Researcher: Which surface of the target, a MarR family protein from Roseobacteraceae, does this 66-residue minibinder cover?

The target sequence is MANQTSTGISTTRAQKAVLVQLESQGNRITTLALRLGISKQATSKLVQDLEGKKLVTRVPDPDDSRASLIQFTDAGKAVVETTVLYFEGLELKLGAQIGREDLNLVKAKLKQVANIMDPHGF

The starting binder is SPEREALFAGLDGLDAETPEEALEAVREARRAYRESRRRGEDPERPETFLFFAILGFFLELAERNQ

Structure prediction before any mutation:
Amino acid sequence: MANQTSTGISTTRAQKAVLVQLESQGNRITTLALRLGISKQATSKLVQDLEGKKLVTRVPDPDDSRASLIQFTDAGKAVVETTVLYFEGLELKLGAQIGREDLNLVKAKLKQVANIMDPHGF
Amino acid sequence: SPEREALFAGLDGLDAETPEEALEAVREARRAYRESRRRGEDPERPETFLFFAILGFFLELAERNQ
Repeated sequence: MANQTSTGISTTRAQKAVLVQLESQGNRITTLALRLGISKQATSKLVQDLEGKKLVTRVPDPDDSRASLIQFTDAGKAVVETTVLYFEGLELKLGAQIGREDLNLVKAKLKQVANIMDPHGF
Repeated sequence: SPEREALFAGLDGLDAETPEEALEAVREARRAYRESRRRGEDPERPETFLFFAILGFFLELAERNQ
């Protein structure tokens, strides 16, 4: 029952936060730490874990070859792409079974109900 | 990227094991959806991801009543 929605690769919320911040050219750990609002040491640990899962890698910074950039591997890019396709497939399956107009109504009503239950998130 | 933030929040919502975890994911997905709209970006994918986070939240609530 763990996160088995599509890829089989499990990541924590903190690890996902790193993946959210990665740009196509890669980022230094110091930049990631600043954006995440956590220590450089905590960021380095998250990156090391993600490297162990083969989702990210280090490459030389073209502006300073003594520094490294953290970037997605091909496997990391594939995880993101597969997750997008998983959600798009779910939505298409729902639309096919209950109709596009009814699905749109459900989506609208669920947003309204969620807003009533958690007004602080607004 | 707001799209990627919403994507992972949507996944967190469906993966949540408690309503509280799922609600955090809904909040994250909603912030990302709002940011995408503020930037003038196409909100279709963030809206989809938000929908599934909300669905995850209600599924967890339903299970708690068991």

Modeller: A mostly helical one. Binder helix 1 lies against target Lys16, Leu19, Val20 and Phe87. Helix 3 follows a hydrophobic stretch from Phe87 to Met117, and helix 2 forms salt bridges with target Arg13 and Asp118. All structures and binding effects here are computed, not measured.

Researcher: What does the binder mutation T48R do?

Modeller: Thr48, in helix 3, hydrogen-bonds to target Glu91. Arginine is predicted to improve binding, and this variant becomes the current lead. Arg48 forms a salt bridge with Glu91 and lies against target Phe87 and Glu88, so either charge or reach could explain the gain.

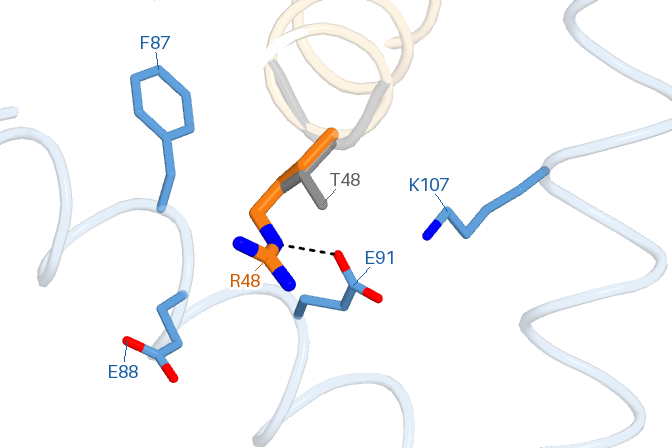
T48R with target Phe87, Glu88 and Glu91, showing the old side chain in gray, the new in orange and target residues in blue. Each close-up shows one of several predicted models, with close polar atoms joined by dashes; only those that persist from model to model count as bonds in the text.

Researcher: What about R4Q/F49L on top of that?

Modeller: Arg4, in helix 1, hydrogen-bonds to the backbone of target Leu19, Val20 and Leu22 and touches Phe72. Phe49, in helix 3, rests on target Phe87. Predicted binding is greatly reduced, so the lead stays. Gln4 keeps only the Leu19 bond, while Leu49 still meets Phe87. The lost backbone bonds are a plausible cause, though neither mutation is isolated.

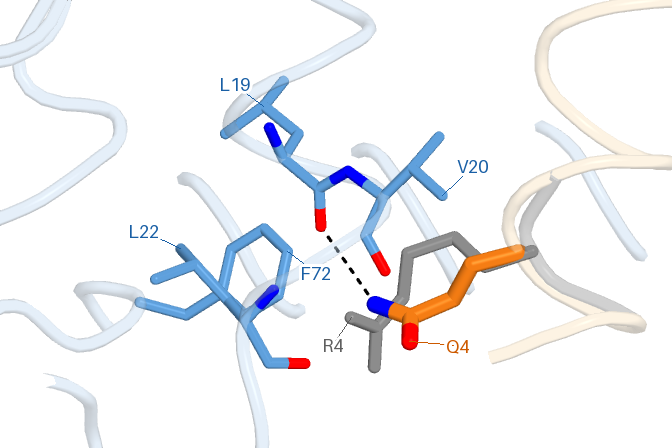
R4Q with target Leu19, Val20, Leu22 and Phe72.

Researcher: How does L7T fare?

Modeller: Leu7, in helix 1, nestles against target Thr83, Val84 and Phe87. The predicted loss is large. Thr7 reaches only Thr83, which suggests it is too short and polar for this largely nonpolar patch.

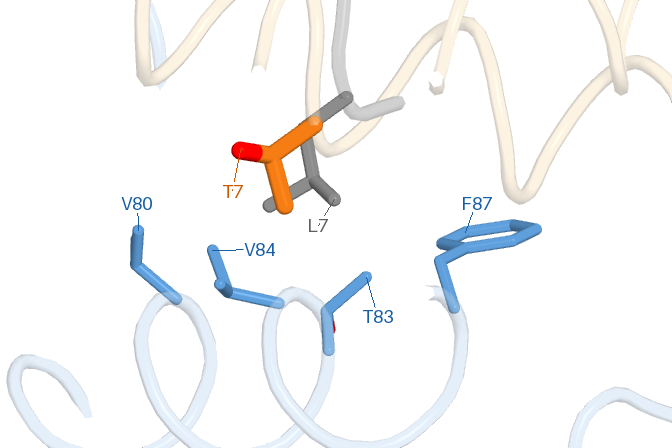
L7T with target Thr83, Val84 and Phe87.

Researcher: And L11W, one turn along?

Modeller: Leu11 touches target Gln4 and Phe87. Tryptophan is predicted to impair binding severely. The binder can no longer be placed reliably, so there are no new contacts to read, but the double ring may be too bulky here.

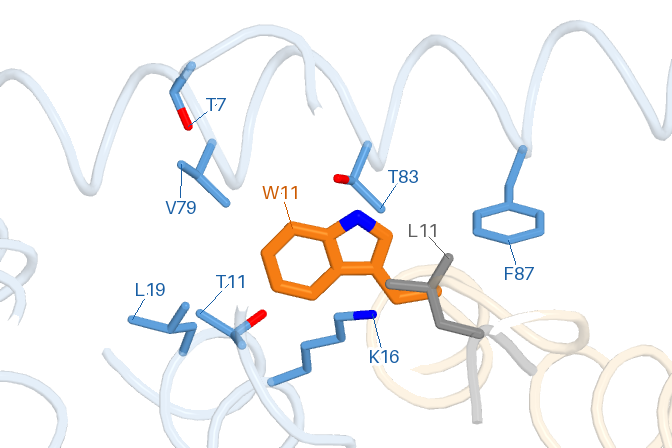
L11W with target Lys16, Leu19, Thr83 and Phe87.

Researcher: What happens with S1K/D12F/D15M/I54M?

Modeller: Ser1, at the binder's tip, shares a backbone hydrogen bond with target Val20. In helix 1, Asp12 pairs with target Arg13 and Lys16, and Asp15 touches target Gln4. Ile54, in helix 3, meets target Leu110, Lys111 and Ala114.

Predicted binding is reduced. Lys1 sits near the like charge of target Arg35, Phe12 gives up both salt bridges, Met15 shifts to target Asn3, and Met54 keeps only Leu110. Any of these could contribute.

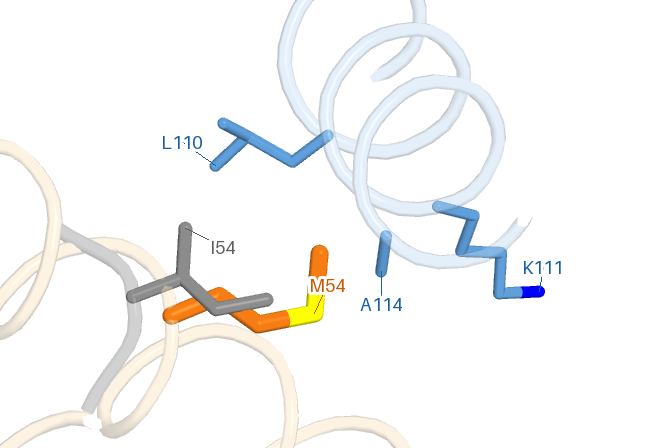
I54M with target Leu110, Lys111 and Ala114.

Researcher: And with S1W/E5I/L14M/I54W?

Modeller: Ser1 and Ile54 start as just described, while Glu5 and Leu14, in helix 1, touch target Val20 and Phe87 respectively. The set gives a predicted loss. Trp1 meets target Gln21, Glu23 and Arg35, Ile5 stays on Val20, and Trp54 extends to target Gly121 and Phe122. However, Met14 only grazes Phe87, and helix 2 loses salt bridges to target Arg13 and Asp118. Those losses may outweigh the added packing.

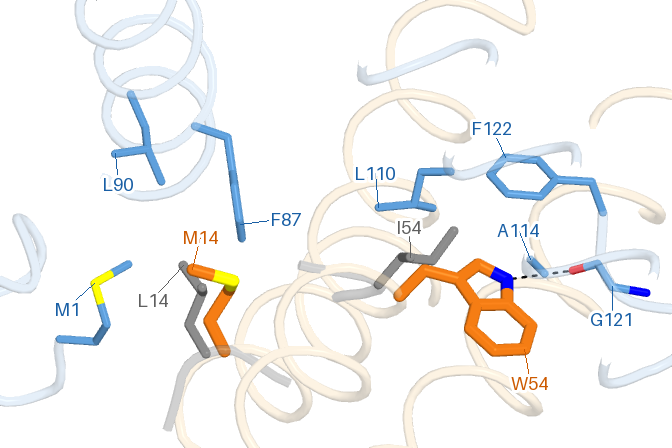
I54W and L14M with target Phe87, Leu110, Ala114 and Phe122.

Researcher: What does L7I do?

Modeller: Leu7 again starts against target Thr83, Val84 and Phe87. Its isomer is predicted to impair binding sharply. Ile7 holds the first two but misses Phe87, as threonine does. Both replacements branch next to the backbone, so leucine's shape and reach probably matter beyond its hydrophobicity.

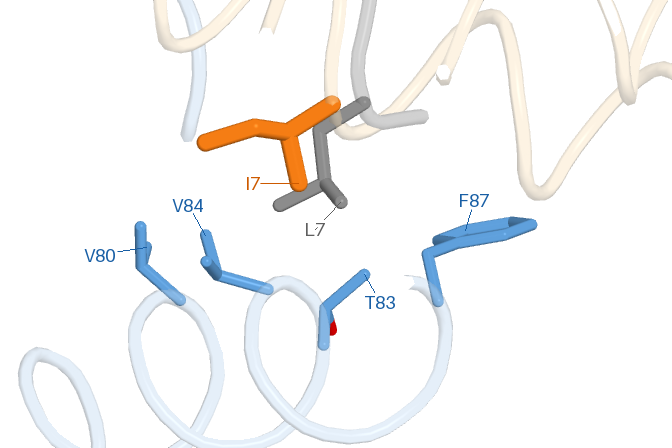
L7I with target Thr83, Val84 and Phe87.

Researcher: What about I54M alone?

Modeller: Ile54 sits against target Leu110, Lys111 and Ala114. Predicted binding is reduced. Met54 trades Lys111 for target Val113, and binder Leu23 leaves target Asp118. Compact isoleucine may fit this helix face better than a longer side chain does.

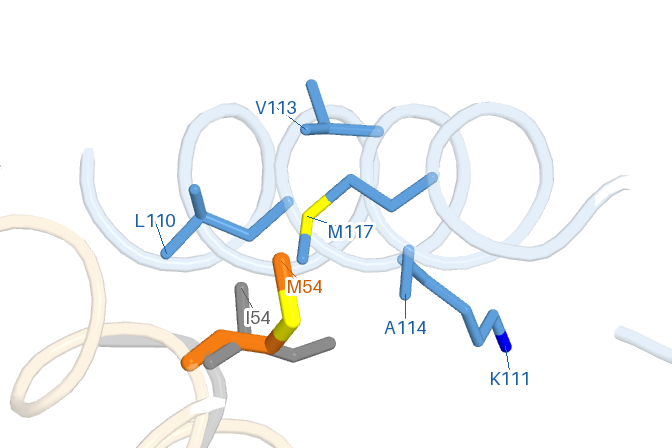
I54M with target Leu110, Lys111, Val113 and Ala114.

Researcher: How does D15E/R48I/F51W/F57Y compare with the current lead?

Modeller: Asp15 touches target Gln4, and Arg48 spans target Phe87, Glu88 and Glu91. In helix 3, Phe51 sits among target Leu94, Leu103, Lys107 and Leu110, and Phe57 rests on target Met117.

There is a large predicted loss. Glu15 gains a salt bridge to target Lys16 and Trp51 keeps the same neighbours, but Ile48 retains only Glu91 and Tyr57 scarcely reaches Met117. Thinner packing along helix 3 may be responsible, though no one mutation can be blamed.

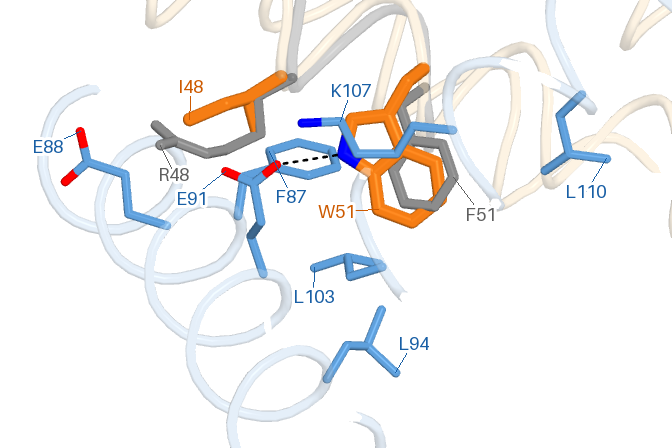
F51W and R48I with target Phe87, Glu91, Leu94 and Leu110.

Researcher: And F52V?

Modeller: Phe52, in helix 3, lies against target Phe87, Leu90, Glu91 and Leu94. Predicted binding is greatly reduced, and no dependable bound arrangement emerges. Valine is probably too small to fill the hydrophobic space the ring occupies.

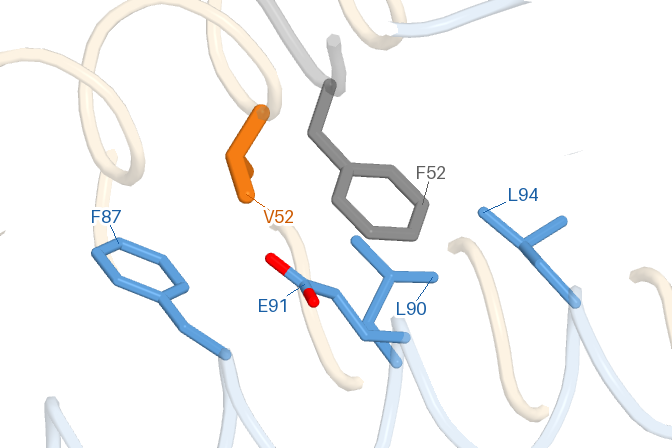
F52V with target Phe87, Leu90, Glu91 and Leu94.

Researcher: What comes of R48M?

Modeller: Arg48 lies along target Phe87, Glu88 and Glu91, with a salt bridge to the last. Predicted binding is essentially unchanged, and the current lead keeps arginine. Met48 covers the same residues without a charge, which suggests that the gain over threonine owes more to a long side chain's packing than to the salt bridge.

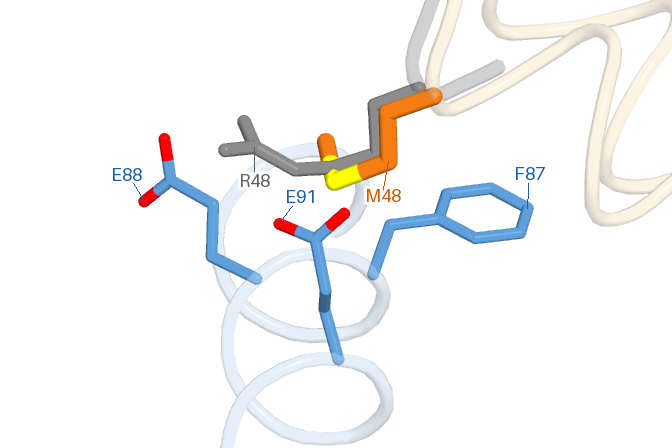
R48M with target Phe87, Glu88 and Glu91.

Researcher: What about E21W/Y33H, in helix 2?

Modeller: Glu21 only brushes target Arg13, and Tyr33 does the same with target Lys111. The pair is predicted to impair binding severely, leaving the binder's placement uncertain. Such faint contacts do not explain the result.

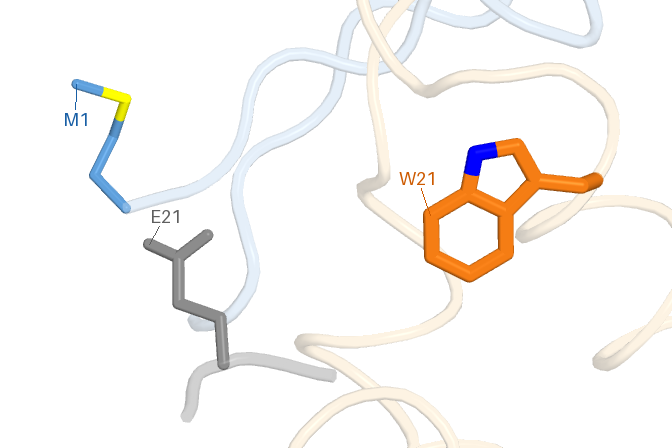
E21W near target Met1, with the variant overlaid on the current lead's pose.

Researcher: And R27I/R45Q/F57M/L61F?

Modeller: Arg27, in helix 2, pairs with target Asp118. In helix 3, Arg45 touches target Val84, while Phe57 and, marginally, Leu61 meet target Met117. The predicted loss is large. Gln45 finds a hydrogen bond to target Glu88, but Ile27, Met57 and Phe61 make no lasting contact. Together the mutations seem to loosen the hold around Met117 and Asp118.

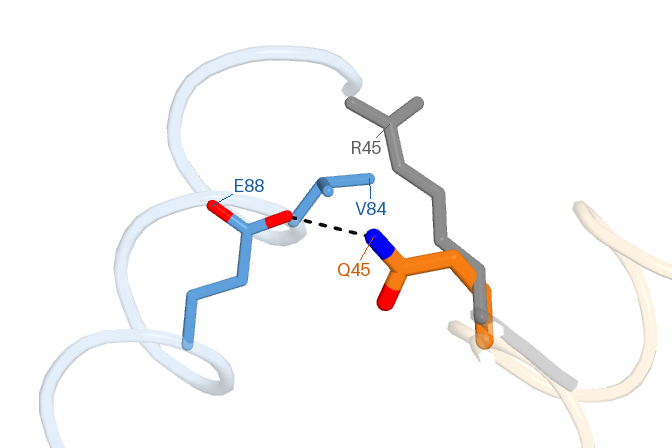
R45Q with target Val84 and Glu88.

Researcher: How does R30A/E47R fare?

Modeller: Arg30, in helix 2, forms a salt bridge with target Asp118, and Glu47, in helix 3, forms one with target Lys111. Predicted binding is reduced. Ala30 touches target Phe122, and Arg47 has no stable partner. Losing the charge pairs is the likely cost, though their shares cannot be separated.

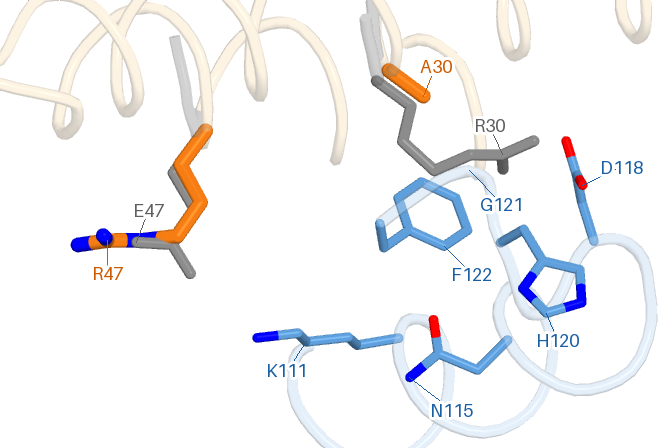
R30A and E47R with target Lys111, Asp118 and Phe122.

Researcher: What happens with R4F/D15G/R30F/R48F?

Modeller: Arg4 grips the target backbone around Val20, Asp15 touches target Gln4, and Arg30 and Arg48 pair with target Asp118 and Glu91 respectively. This variant brings a large predicted loss, with no trustworthy model of the complex. Phenylalanine cannot replace the arginines' polar bonds, and glycine may weaken helix 1, but the cause remains open.

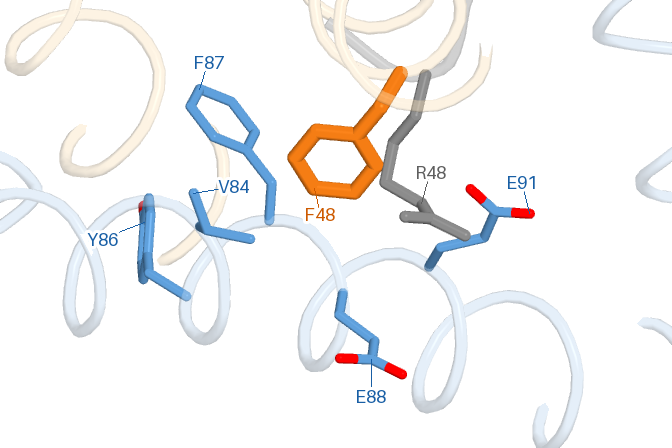
R48F with target Phe87, Glu88 and Glu91, with the variant overlaid on the current lead's pose.

Researcher: And F57W/E60Q?

Modeller: Phe57 rests on target Met117, while Glu60, also in helix 3, has no regular target partner. Predicted binding is improved, and both mutations join T48R in the current lead. Trp57 covers target Ala114 as well as Met117, and Gln60 stays unengaged. Elsewhere, binder Glu24 pairs with target Arg13, and binder Arg30 bonds to target Asn115. The broader ring plausibly helps, though removing the charge at position 60 may too.

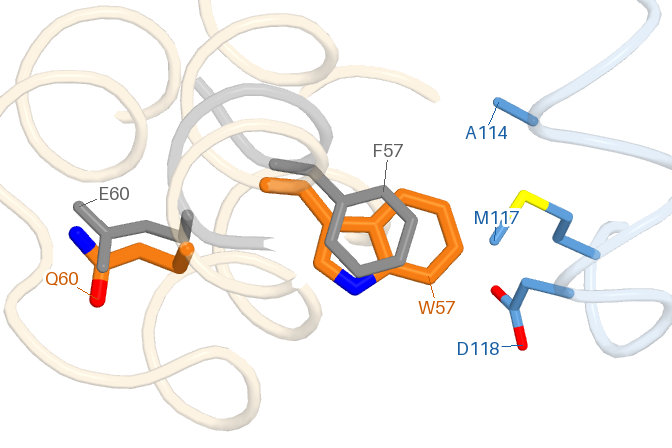
F57W and E60Q with target Ala114, Met117 and Asp118.

Researcher: What about E5Q/L11Q/P43T/F49Y?

Modeller: In the current lead, Glu5 touches target Val20, Leu11 meets target Thr83 and Phe87, and Phe49 also rests on Phe87. Pro43, in helix 3, makes no sustained target contact.

The combination is predicted to improve binding and is carried forward. Gln5 and Tyr49 keep their predecessors' partners, and Thr43 remains off the interface. Gln11 still touches Phe87 and adds a hydrogen bond to target Lys16. A slender side chain with a polar tip may suit this spot where tryptophan does not, but the gain belongs to the four mutations together.

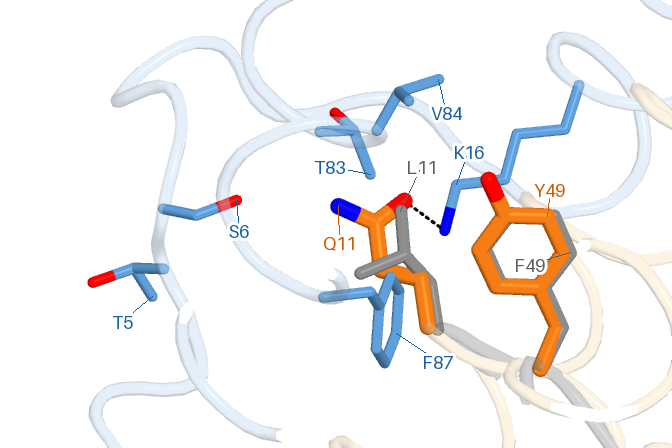
L11Q and F49Y with target Lys16, Thr83 and Phe87.

Researcher: Which design is best overall?

Modeller: That variant, which carries E5Q/L11Q/P43T/T48R/F49Y/F57W/E60Q. It shows a large predicted gain over the start, and its interface is modelled with confidence.

Its sequence is SPERQALFAGQDGLDAETPEEALEAVREARRAYRESRRRGEDTERPERYLFFAILGWFLQLAERNQ

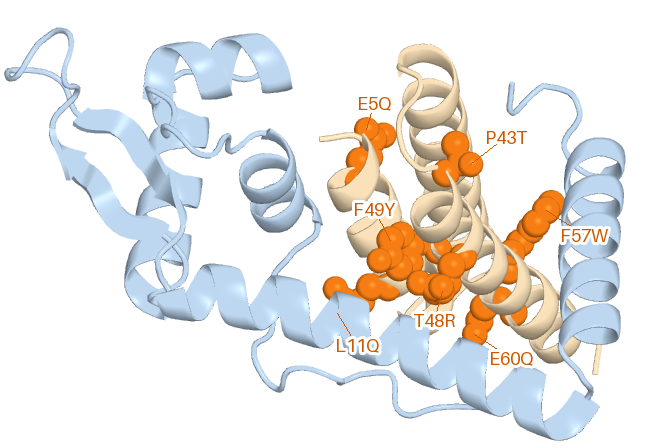
The final complex, with the target in pale blue, the binder in pale orange and side chains that differ from the start as orange spheres.

Researcher: So what does this target want from a binder?

Modeller: The predictions favor closely fitted packing around target Phe87: leucine at binder position 7, phenylalanine at 52, and a long arginine or methionine at 48. Binder Phe51, Ile54, Trp57 and Phe58 continue that hydrophobic face across target Leu110, Ala114 and Met117.

Around it, they favor polar partners: binder Arg4 for the target backbone near Val20, Gln11 and Asp12 for target Lys16, Glu47 for target Lys111, and Arg27 and Arg30 for target Asp118. Support for these, and for the rings at 51, 57 and 58, is less direct, resting on modelled contacts or combined mutations.

The changes to avoid are threonine or isoleucine at binder position 7, a bulky ring at 11, a small side chain at 52 and methionine at 54. Each alone is predicted to impair binding.